# Mutating a minibinder against a hemerythrin-like protein

The target was a hemerythrin-like domain-containing protein from a Gammaproteobacteria bacterium.

Target sequence: MSKYELPVLSASDMPRVAFESMNDTHFEELELINKLGASLLEGLQDKHFYDDISDKLSLWVEHTREHFANENQLMENCSFPALAVHSGEHQRVIEQLEKIQAQWLDQHQVEPLAEYVFNDWVAWFDQHVNTMDMMTAQYLSQVFPESET

Starting binder: MKEEALSEEEREELRELIKKRKRKVHKRFEKEYEEYKEEGDGEKIKDLIIRFELFQSFFKELRKINQ

This is the structural model for those sequences.
């Protein structure tokens, strides 16, 4: 039985929220994490994929930084009541990603990185979007009414 | 300058969403708790409680829309 299966996150499983720019950013996140997942599966069998893993991981971490910074800015712009809790969770996860990336670059251990990507991060992302993002997006859509875009 | 946050109708919509999402978080917590309890996985239970407390803090702050 395969321990890790692609896709890391299926488009059909991705929760949608009431603020469309957040959905666009979440879909970009899905694309990056699935490409990283593919490289990780190859790297379990073949060290020649380690540079590709490093490249894909860097792209994903940088996108996630930008993703969270943009959401934090939206929350700041409207004085979102739960900004501190939501942005604090973003900071915790960024620090977690930075640790995992540093460990990968130092040790080149594919299994710990794959476990984080396929299991830990996916579980967190699903719950975070379905709770904090869902309610944040509803608030944003009421404060910043988007025209029919 | 007068702060123009949400109308009363918008506040009521958010109250209902908070209530609905809070119920969903509680249902997920109960389901996961029973799962981990059956597995005997104390570390997963500890992590679940920490996550639940985080969501409770989020809901508490968001209810400040009533102020």
């Amino acid at each position: 039985m395969s321990k890790y299966e692609l896709p890391v996150l299926s488009a059909s499983d991705m929760p949608r929220v009431a603020f469309e720019s957040m959905n666009d950013t979440h879909f970009e996140e899905l694309e990056l994490i699935n490409k990283l997942g593919a490289s990780l599966l190859e790297g379990l069998q073949d060290k020649h994929f380690y540079d590709d893993i490093s490249d894909k991981l860097s792209l994903w971490v940088e996108h996630t930084r930008e993703h969270f910074a943009n959401e934090n800015q939206l929350m700041e712009n409207c004085s979102f009541p739960a900004l501190a809790v939501h942005s604090g969770e973003h900071q915790r996860v960024i620090e977690q990603l930075e640790k995992i990336q540093a460990q990968w670059l130092d040790q080149h251990q594919v299994e710990p990185l794959a476990e984080y990507v396929f299991n830990d991060w996916v579980a967190w992302f699903d719950q975070h979007v379905n709770t904090m993002d869902m309610m944040t997006a509803q608030y944003l859509s009421q404060v910043f009414p988007e025209s029919e875009t | 300058m007068k702060e123009e946050a949400l109308s009363e109708e918008e506040r009521e919509e958010l109250r209902e969403l908070i209530k609905k999402r809070k119920r969903k978080v509680h249902k997920r917590f109960e389901k996961e708790y029973e799962e981990y309890k059956e597995e005997g996985d104390g570390e997963k239970i500890k992590d679940l409680i920490i996550r639940f407390e985080l969501f409770q803090s989020f809901f508490k702050e968001l209810r400040k829309i009533n102020q």

Every structure here was modelled, and every effect on binding is a prediction, not a measurement.

## 1. Arg28Val, Phe58Leu, Leu62Pro

We begin with binder mutations Arg28Val, Phe58Leu and Leu62Pro, predicted to bind far more loosely than the parent, meaning the best design so far. No reliable complex emerged. In the parent, Arg28 on helix 1 formed a salt bridge with target Asp126. On helix 2, Phe58 lay against target Phe80, Ala82, Val85, His86, Met132 and Met135, with Leu62 alongside. Lost charge, lost bulk or a helix-breaking proline could each have been responsible.

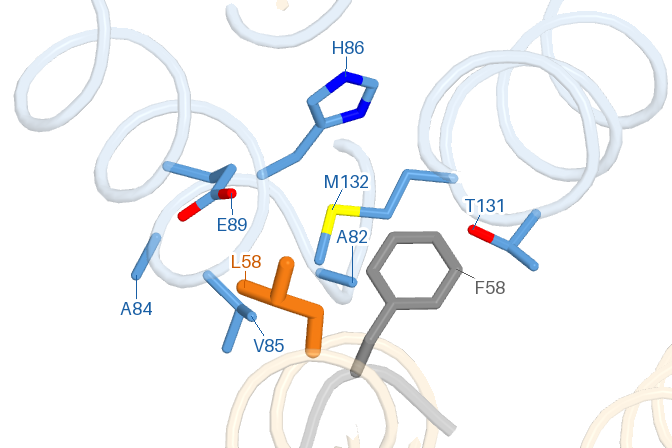
Phe58Leu overlaid on the parent's pose near target Val85, His86 and Met132, with the old side chain gray, the new one orange and target residues blue. Only one of the repeated predictions is pictured each time, with dashes for its possible hydrogen bonds; the text goes by what most predictions agree on, which may be fewer bonds.

## 2. Leu14Ile, Phe55Gln, Leu62Asn

The Leu14Ile, Phe55Gln, Leu62Asn variant was a much weaker predicted binder than the parent. Leu14 on helix 1 had touched target Gln138 and Tyr139, Phe55 on helix 2 had covered Gln127, Thr131 and Met132, and Leu62 had met Phe80, Pro81 and Met135. The variant's position was uncertain, but polar amides plausibly suited this greasy surface poorly.

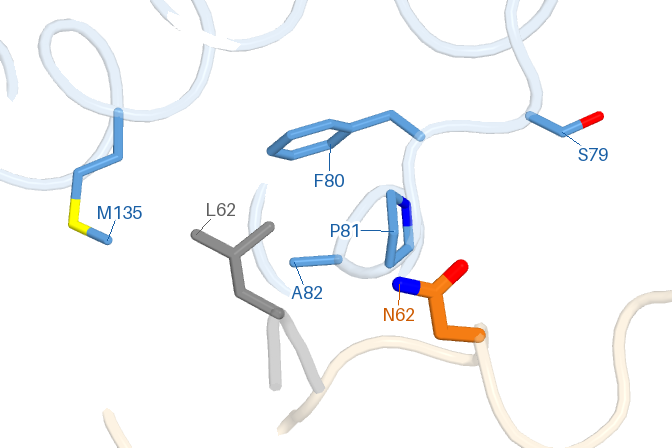
Leu62Asn overlaid on the parent's pose beside target Phe80, Pro81 and Met135.

## 3. Arg21Met, Phe58Val, Glu61Lys

Following Arg21Met, Phe58Val and Glu61Lys, the modelled complex was far less stable, with no trustworthy pose. Arg21 on helix 1 had hydrogen-bonded to the backbone of target Asn130, which methionine's side chain cannot do. Glu61 on helix 2, beside target Ala82, had its charge reversed, and valine was probably too small to replace Phe58.

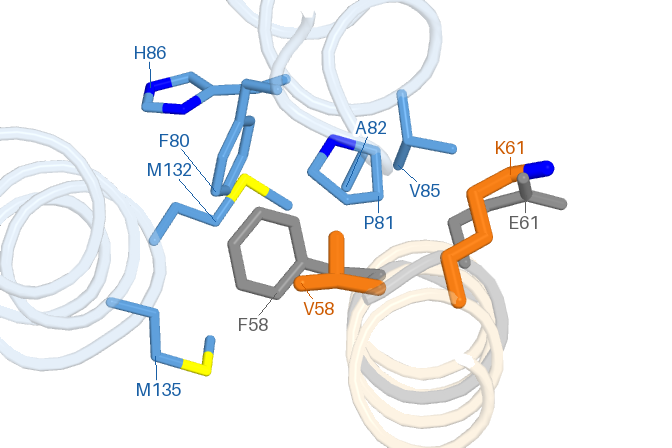
Phe58Val and Glu61Lys with target Phe80, Ala82, Val85 and Met132.

## 4. Phe58Ile, Glu61Tyr

When Phe58Ile and Glu61Tyr were introduced, predicted binding declined sharply. Again we had no dependable structure. Isoleucine is hydrophobic but lacks the broad ring that had reached from target Phe80 to Met132, so shape may have mattered, although the bulky tyrosine could also have interfered.

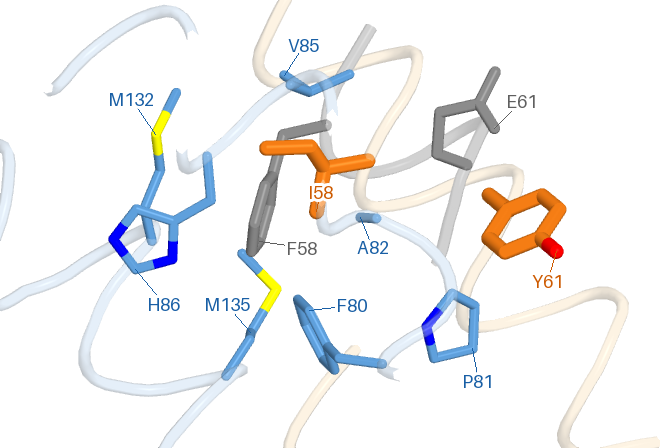
Phe58Ile and Glu61Tyr with target Phe80, Ala82, His86 and Met132.

## 5. Glu10His, Phe59Ile, Glu61Met

Next came Glu10His, Phe59Ile and Glu61Met, predicted to be looser than the parent. His10 on helix 1 added a backbone hydrogen bond with target Gln142, while Ile59 and Met61 on helix 2 kept their contacts with Met135 and Ala82. Binder Phe55 traded target Gln127 and Met132 for Met135, and binder Ile65 reached Pro81. These contacts did not explain the decline.

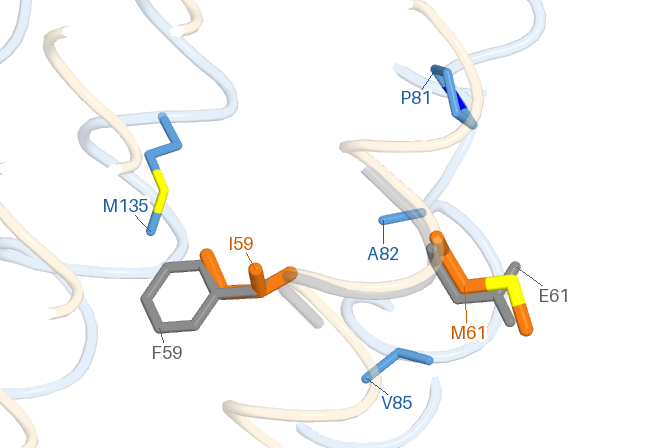
Glu61Met and Phe59Ile near target Ala82, Val85 and Met135.

## 6. Leu17Phe, Arg51Met, Glu61Leu

Set against the parent, the Leu17Phe, Arg51Met, Glu61Leu variant was a far weaker predicted binder and could not be placed reliably. Leu17 on helix 1 had rested on target Met135 and Gln138. On helix 2, Arg51 had hydrogen-bonded to target Gln127. Removing that donor may have hurt, as may putting leucine beside target Ala82.

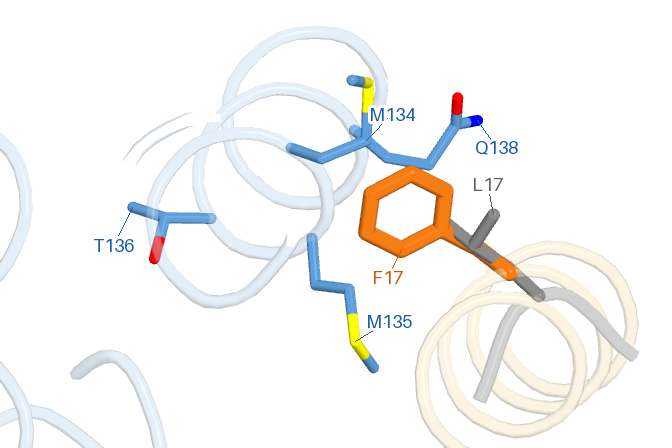
Leu17Phe overlaid on the parent's pose by target Met134, Met135 and Gln138.

## 7. Phe58His, Phe59Pro, Leu62Phe

After Phe58His, Phe59Pro and Leu62Phe, the complex was computed to be much less stable, and its arrangement was unresolved. All three original side chains had touched target Met135. Histidine offered a smaller, more polar ring, proline probably distorted helix 2, and phenylalanine may have crowded position 62. The starting design remained the parent.

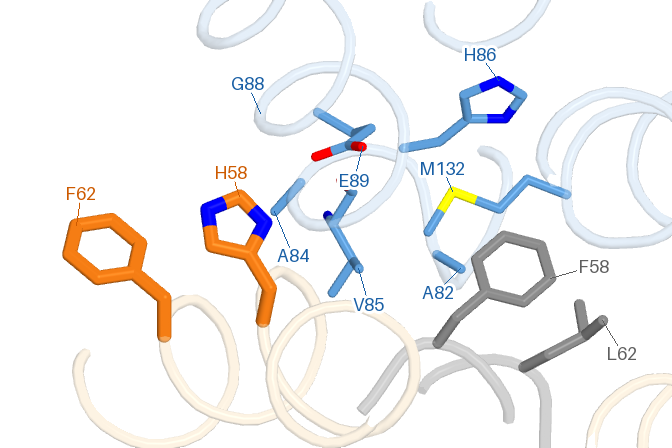
Phe58His and Leu62Phe overlaid on the parent's pose near target Ala82, Val85, His86 and Met132.

## 8. Glu10Val, Leu17Phe

When Glu10Val and Leu17Phe went into the parent, predicted binding improved. Val10 stayed against target Gln142, while Phe17 kept Met135 and Gln138 and extended to Met134. Aromatic rings pack well on methionine, which may explain the gain, though valine could share the credit. Elsewhere, binder Phe29 reached target Gln127, Phe55 shifted toward Met135, and Phe59 lost it.

So Leu17Phe alone was unlikely to have caused the loss in step 6. This variant became the parent.

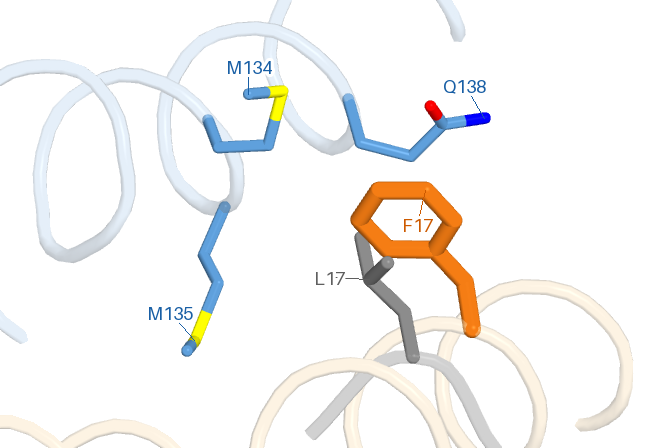
Leu17Phe against target Met134, Met135 and Gln138.

## 9. Phe58Ile, Ile65Ala

Phe58Ile with Ile65Ala came out far looser in the prediction, without a credible pose. Ile65, near the end of helix 2, had packed against target Tyr139, probably beyond alanine's reach. Phe58Ile had now accompanied a large loss with different partners, pointing toward a need for the ring.

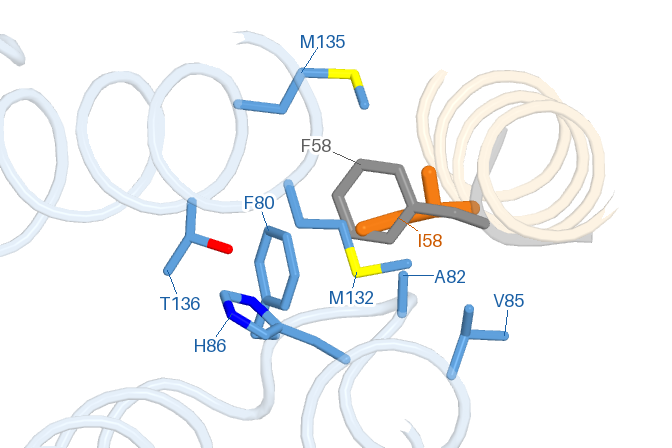
Phe58Ile among target Phe80, Val85, His86, Met132 and Met135.

## 10. Phe55Asn, Leu62Trp

The Phe55Asn, Leu62Trp variant was expected to bind much more weakly than the parent. Asn55 hydrogen-bonded to target Thr131 but gave up Met135. Trp62 kept Phe80 and reached Tyr139, yet left Ala82 and Met135. Binder Leu54 also lost its contacts, although Phe59 regained target Met135. The new interactions apparently could not repay the disturbed hydrophobic packing.

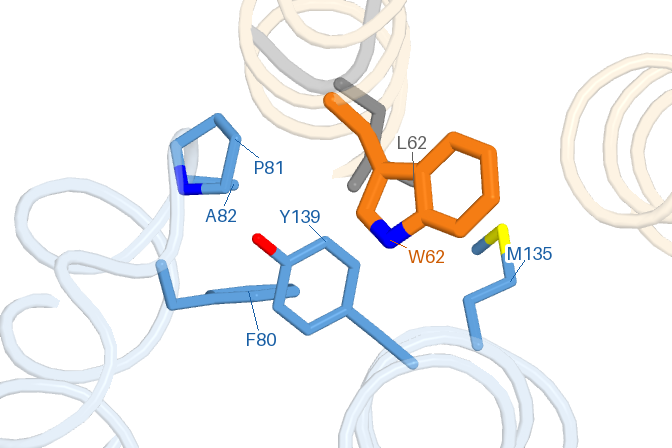
Leu62Trp with target Phe80, Ala82, Met135 and Tyr139.

## 11. Leu54Ser, Glu61Met

Following Leu54Ser and Glu61Met, predicted stability fell steeply. Leu54 on helix 2 had lain against target Glu89 and Met132, whereas serine only hydrogen-bonded to Glu89. Met61 still touched Ala82. Even a new salt bridge from binder Asp47 to target Arg92 did not compensate, suggesting that covering Met132 was worth more than the polar contacts.

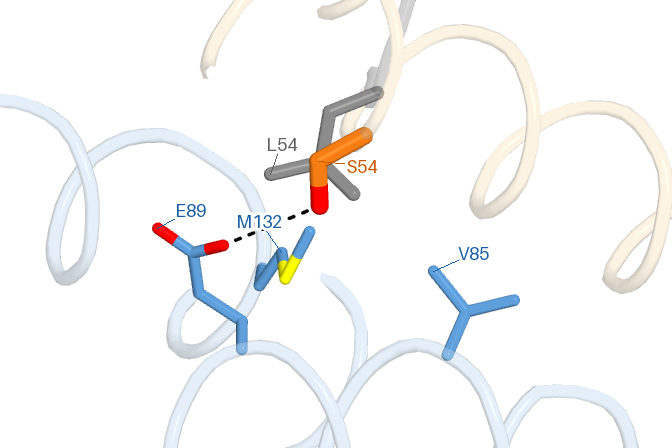
Leu54Ser beside target Val85, Glu89 and Met132.

## 12. Leu6Trp, Arg21Leu

With Leu6Trp and Arg21Leu introduced, predicted binding held steady. Trp6, in the N-terminal loop, kept target Tyr139 and added Gln142. Leu21 kept Met135 but lost Met134 and the hydrogen bond to Asn130. Either both mutations were roughly neutral or they cancelled, so that bond seemed dispensable here. The parent was kept.

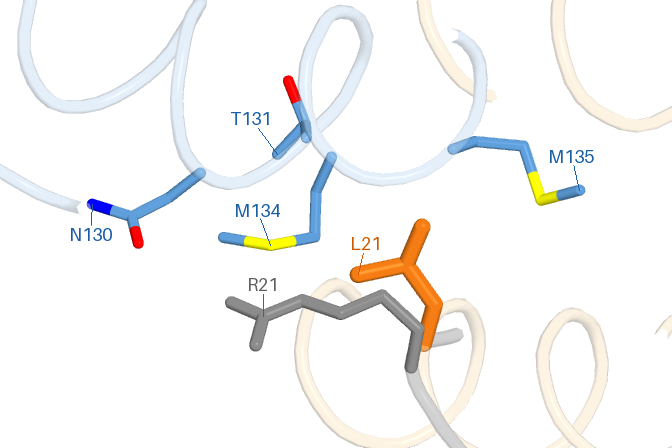
Arg21Leu near target Asn130, Met134 and Met135.

## 13. Leu6Val, Glu13Leu

Now consider Leu6Val and Glu13Leu, predicted to be far looser than the parent. Neither new side chain held a lasting contact. Glu13 on helix 1 had only grazed target Gln142, while Leu6 had packed against Tyr139. Valine may have been too short, though these small contact changes hardly explained so large a drop.

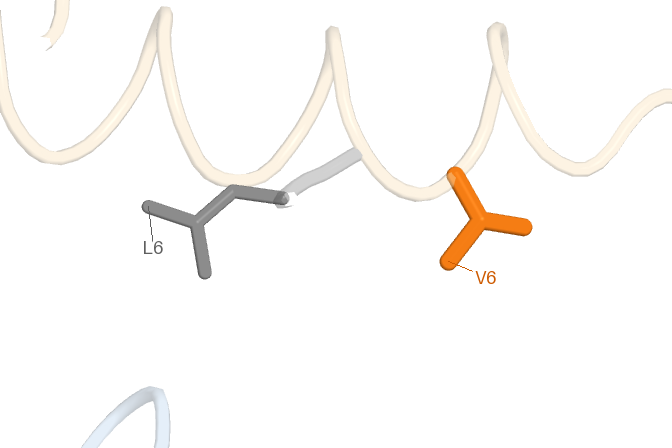
Leu6Val with the old binder overlaid on the new pose, with no target residue near enough to draw.

## 14. Glu13Thr, Phe17Tyr, Phe58Tyr

The Glu13Thr, Phe17Tyr, Phe58Tyr variant was a weaker predicted binder than the parent. Thr13 still just brushed target Gln142. Tyr17 swapped packing on Met134 for a hydrogen bond to its backbone. Tyr58 preserved phenylalanine's contacts and added hydrogen bonds to Met132's backbone and Thr136. Why no gain? Burying a hydroxyl means stripping away its water, and the new bonds may not have covered that cost.

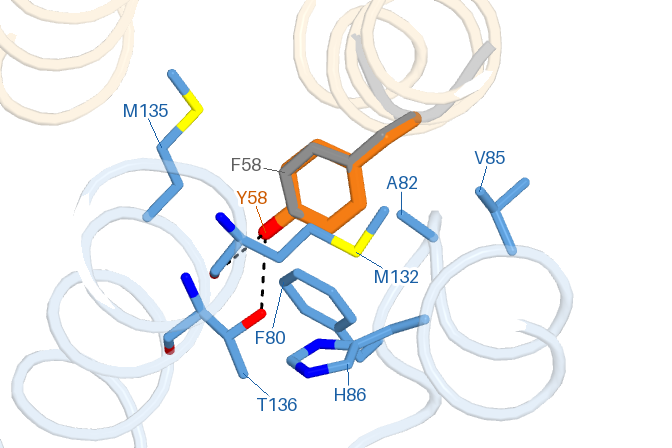
Phe58Tyr among target Phe80, His86, Met132 and Thr136.

## 15. Glu3Ala, Glu4Arg, Leu62Ile

Following Glu3Ala, Glu4Arg and Leu62Ile, the modelled complex was more stable. Neither glutamate in the N-terminal loop had held the target. Now Ala3 packed against target Cys78 and Phe144, and Arg4 hydrogen-bonded to the backbone of Gln142 and paired backbone to backbone with Val143. Binder Leu6 gained Gln142 and Val143 too. Ile62 kept Phe80 and Met135 but lost Ala82.

The newly engaged loop was the likeliest explanation, perhaps helped by removing negative charge near the target's acidic tail. All three mutations were carried forward.

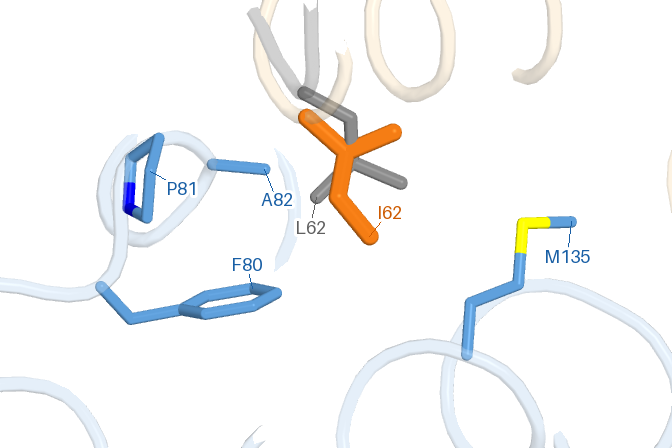
Leu62Ile with target Phe80, Ala82 and Met135.

## 16. Phe55Asp, Phe59Tyr

When Phe55Asp and Phe59Tyr were introduced, predicted binding declined. Phe55 had covered target Thr131 and Met135, whereas aspartate only skimmed Gln127, Thr131 and Met132. Tyr59 picked up Met135, but that apparently did not offset replacing a hydrophobic ring with a small, charged group.

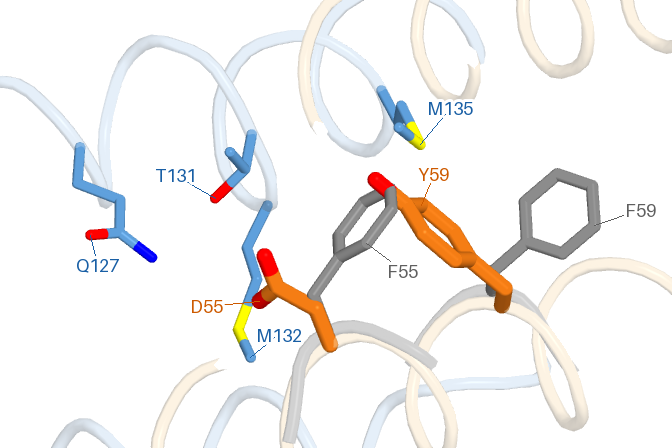
Phe55Asp and Phe59Tyr near target Thr131, Met132 and Met135.

## 17. Phe59Tyr, Ile65Val

Phe59Tyr with Ile65Val was probably indistinguishable from the parent in predicted binding. Tyr59 made no steady contact, and Val65 kept target Tyr139 while losing Pro81. Binder Phe17 also slipped off target Met134 and Met135, at no evident cost. The tolerance of tyrosine here suggested that Phe55Asp drove the previous decline. The parent stayed.

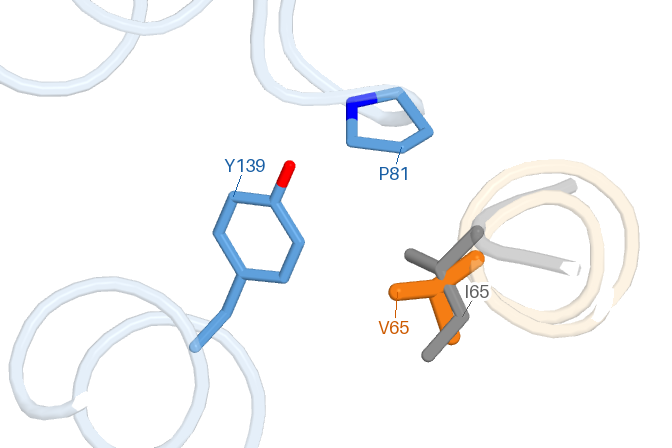
Ile65Val between target Pro81 and Tyr139.

## 18. Phe17Asn, Leu54Ala

The Phe17Asn, Leu54Ala variant, set against the parent, was a weaker predicted binder. Asn17 hydrogen-bonded to target Gln138 but abandoned Met134 and Met135, and Ala54 kept Glu89 but lost Met132. Binder Ala3 and Leu14 lost contacts as well. New polar links from binder Arg28 and Lys44 seemingly could not make up for the lost packing.

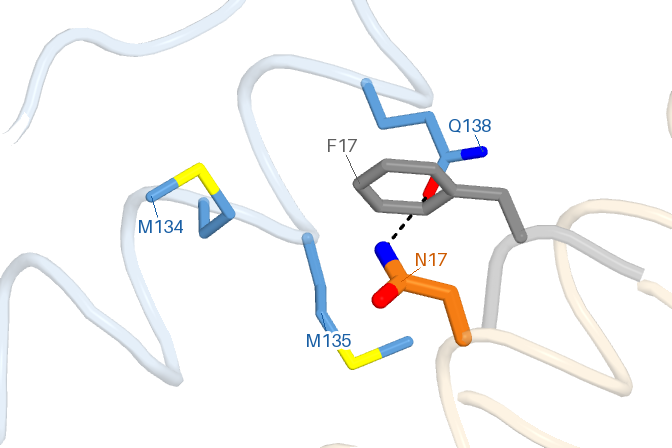
Phe17Asn beside target Met134, Met135 and Gln138.

## What this target wants

The best design came from step 15 and carried Glu3Ala, Glu4Arg, Glu10Val, Leu17Phe and Leu62Ile. It was predicted to bind far better than the start, with a confidently modelled interface.

Final binder: MKARALSEEVREELREFIKKRKRKVHKRFEKEYEEYKEEGDGEKIKDLIIRFELFQSFFKEIRKINQ

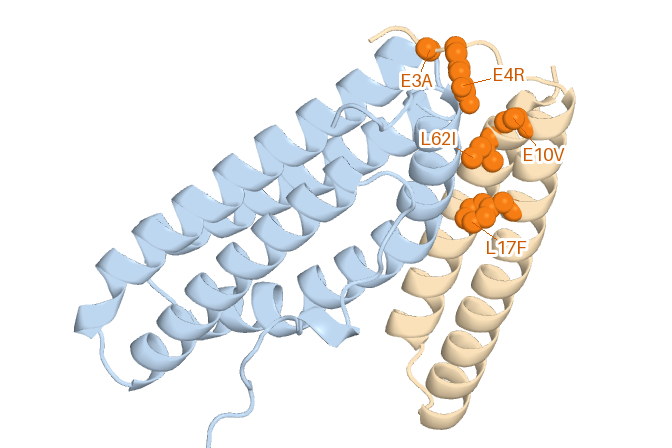
The final complex, with the target pale blue, the binder pale orange and the mutated side chains as orange spheres.

Mutations always came in groups, so these preferences are inferences. Above all, the predictions favored hydrophobic cover over target Phe80, Met132, Met134 and Met135. On binder helix 2, that meant phenylalanine at 58 and 55, leucine at 54, and a medium aliphatic side chain at 62. Isoleucine or valine served at 65.

On helix 1, they favored Phe17 together with Val10. The N-terminal loop did best with Ala3 and Arg4 against target residues Gln142 to Phe144, and with leucine or tryptophan at 6. Binder Arg28 and Arg51 supplied polar links to target Asp126 and Gln127. Every variant replacing either, or binder Glu61, fared worse, though always alongside other suspects.

The predictions argued against proline in helix 2, large rings at 62, and small or polar replacements for the central hydrophobic side chains. On this surface, an extra hydrogen bond was not predicted to make up for lost packing.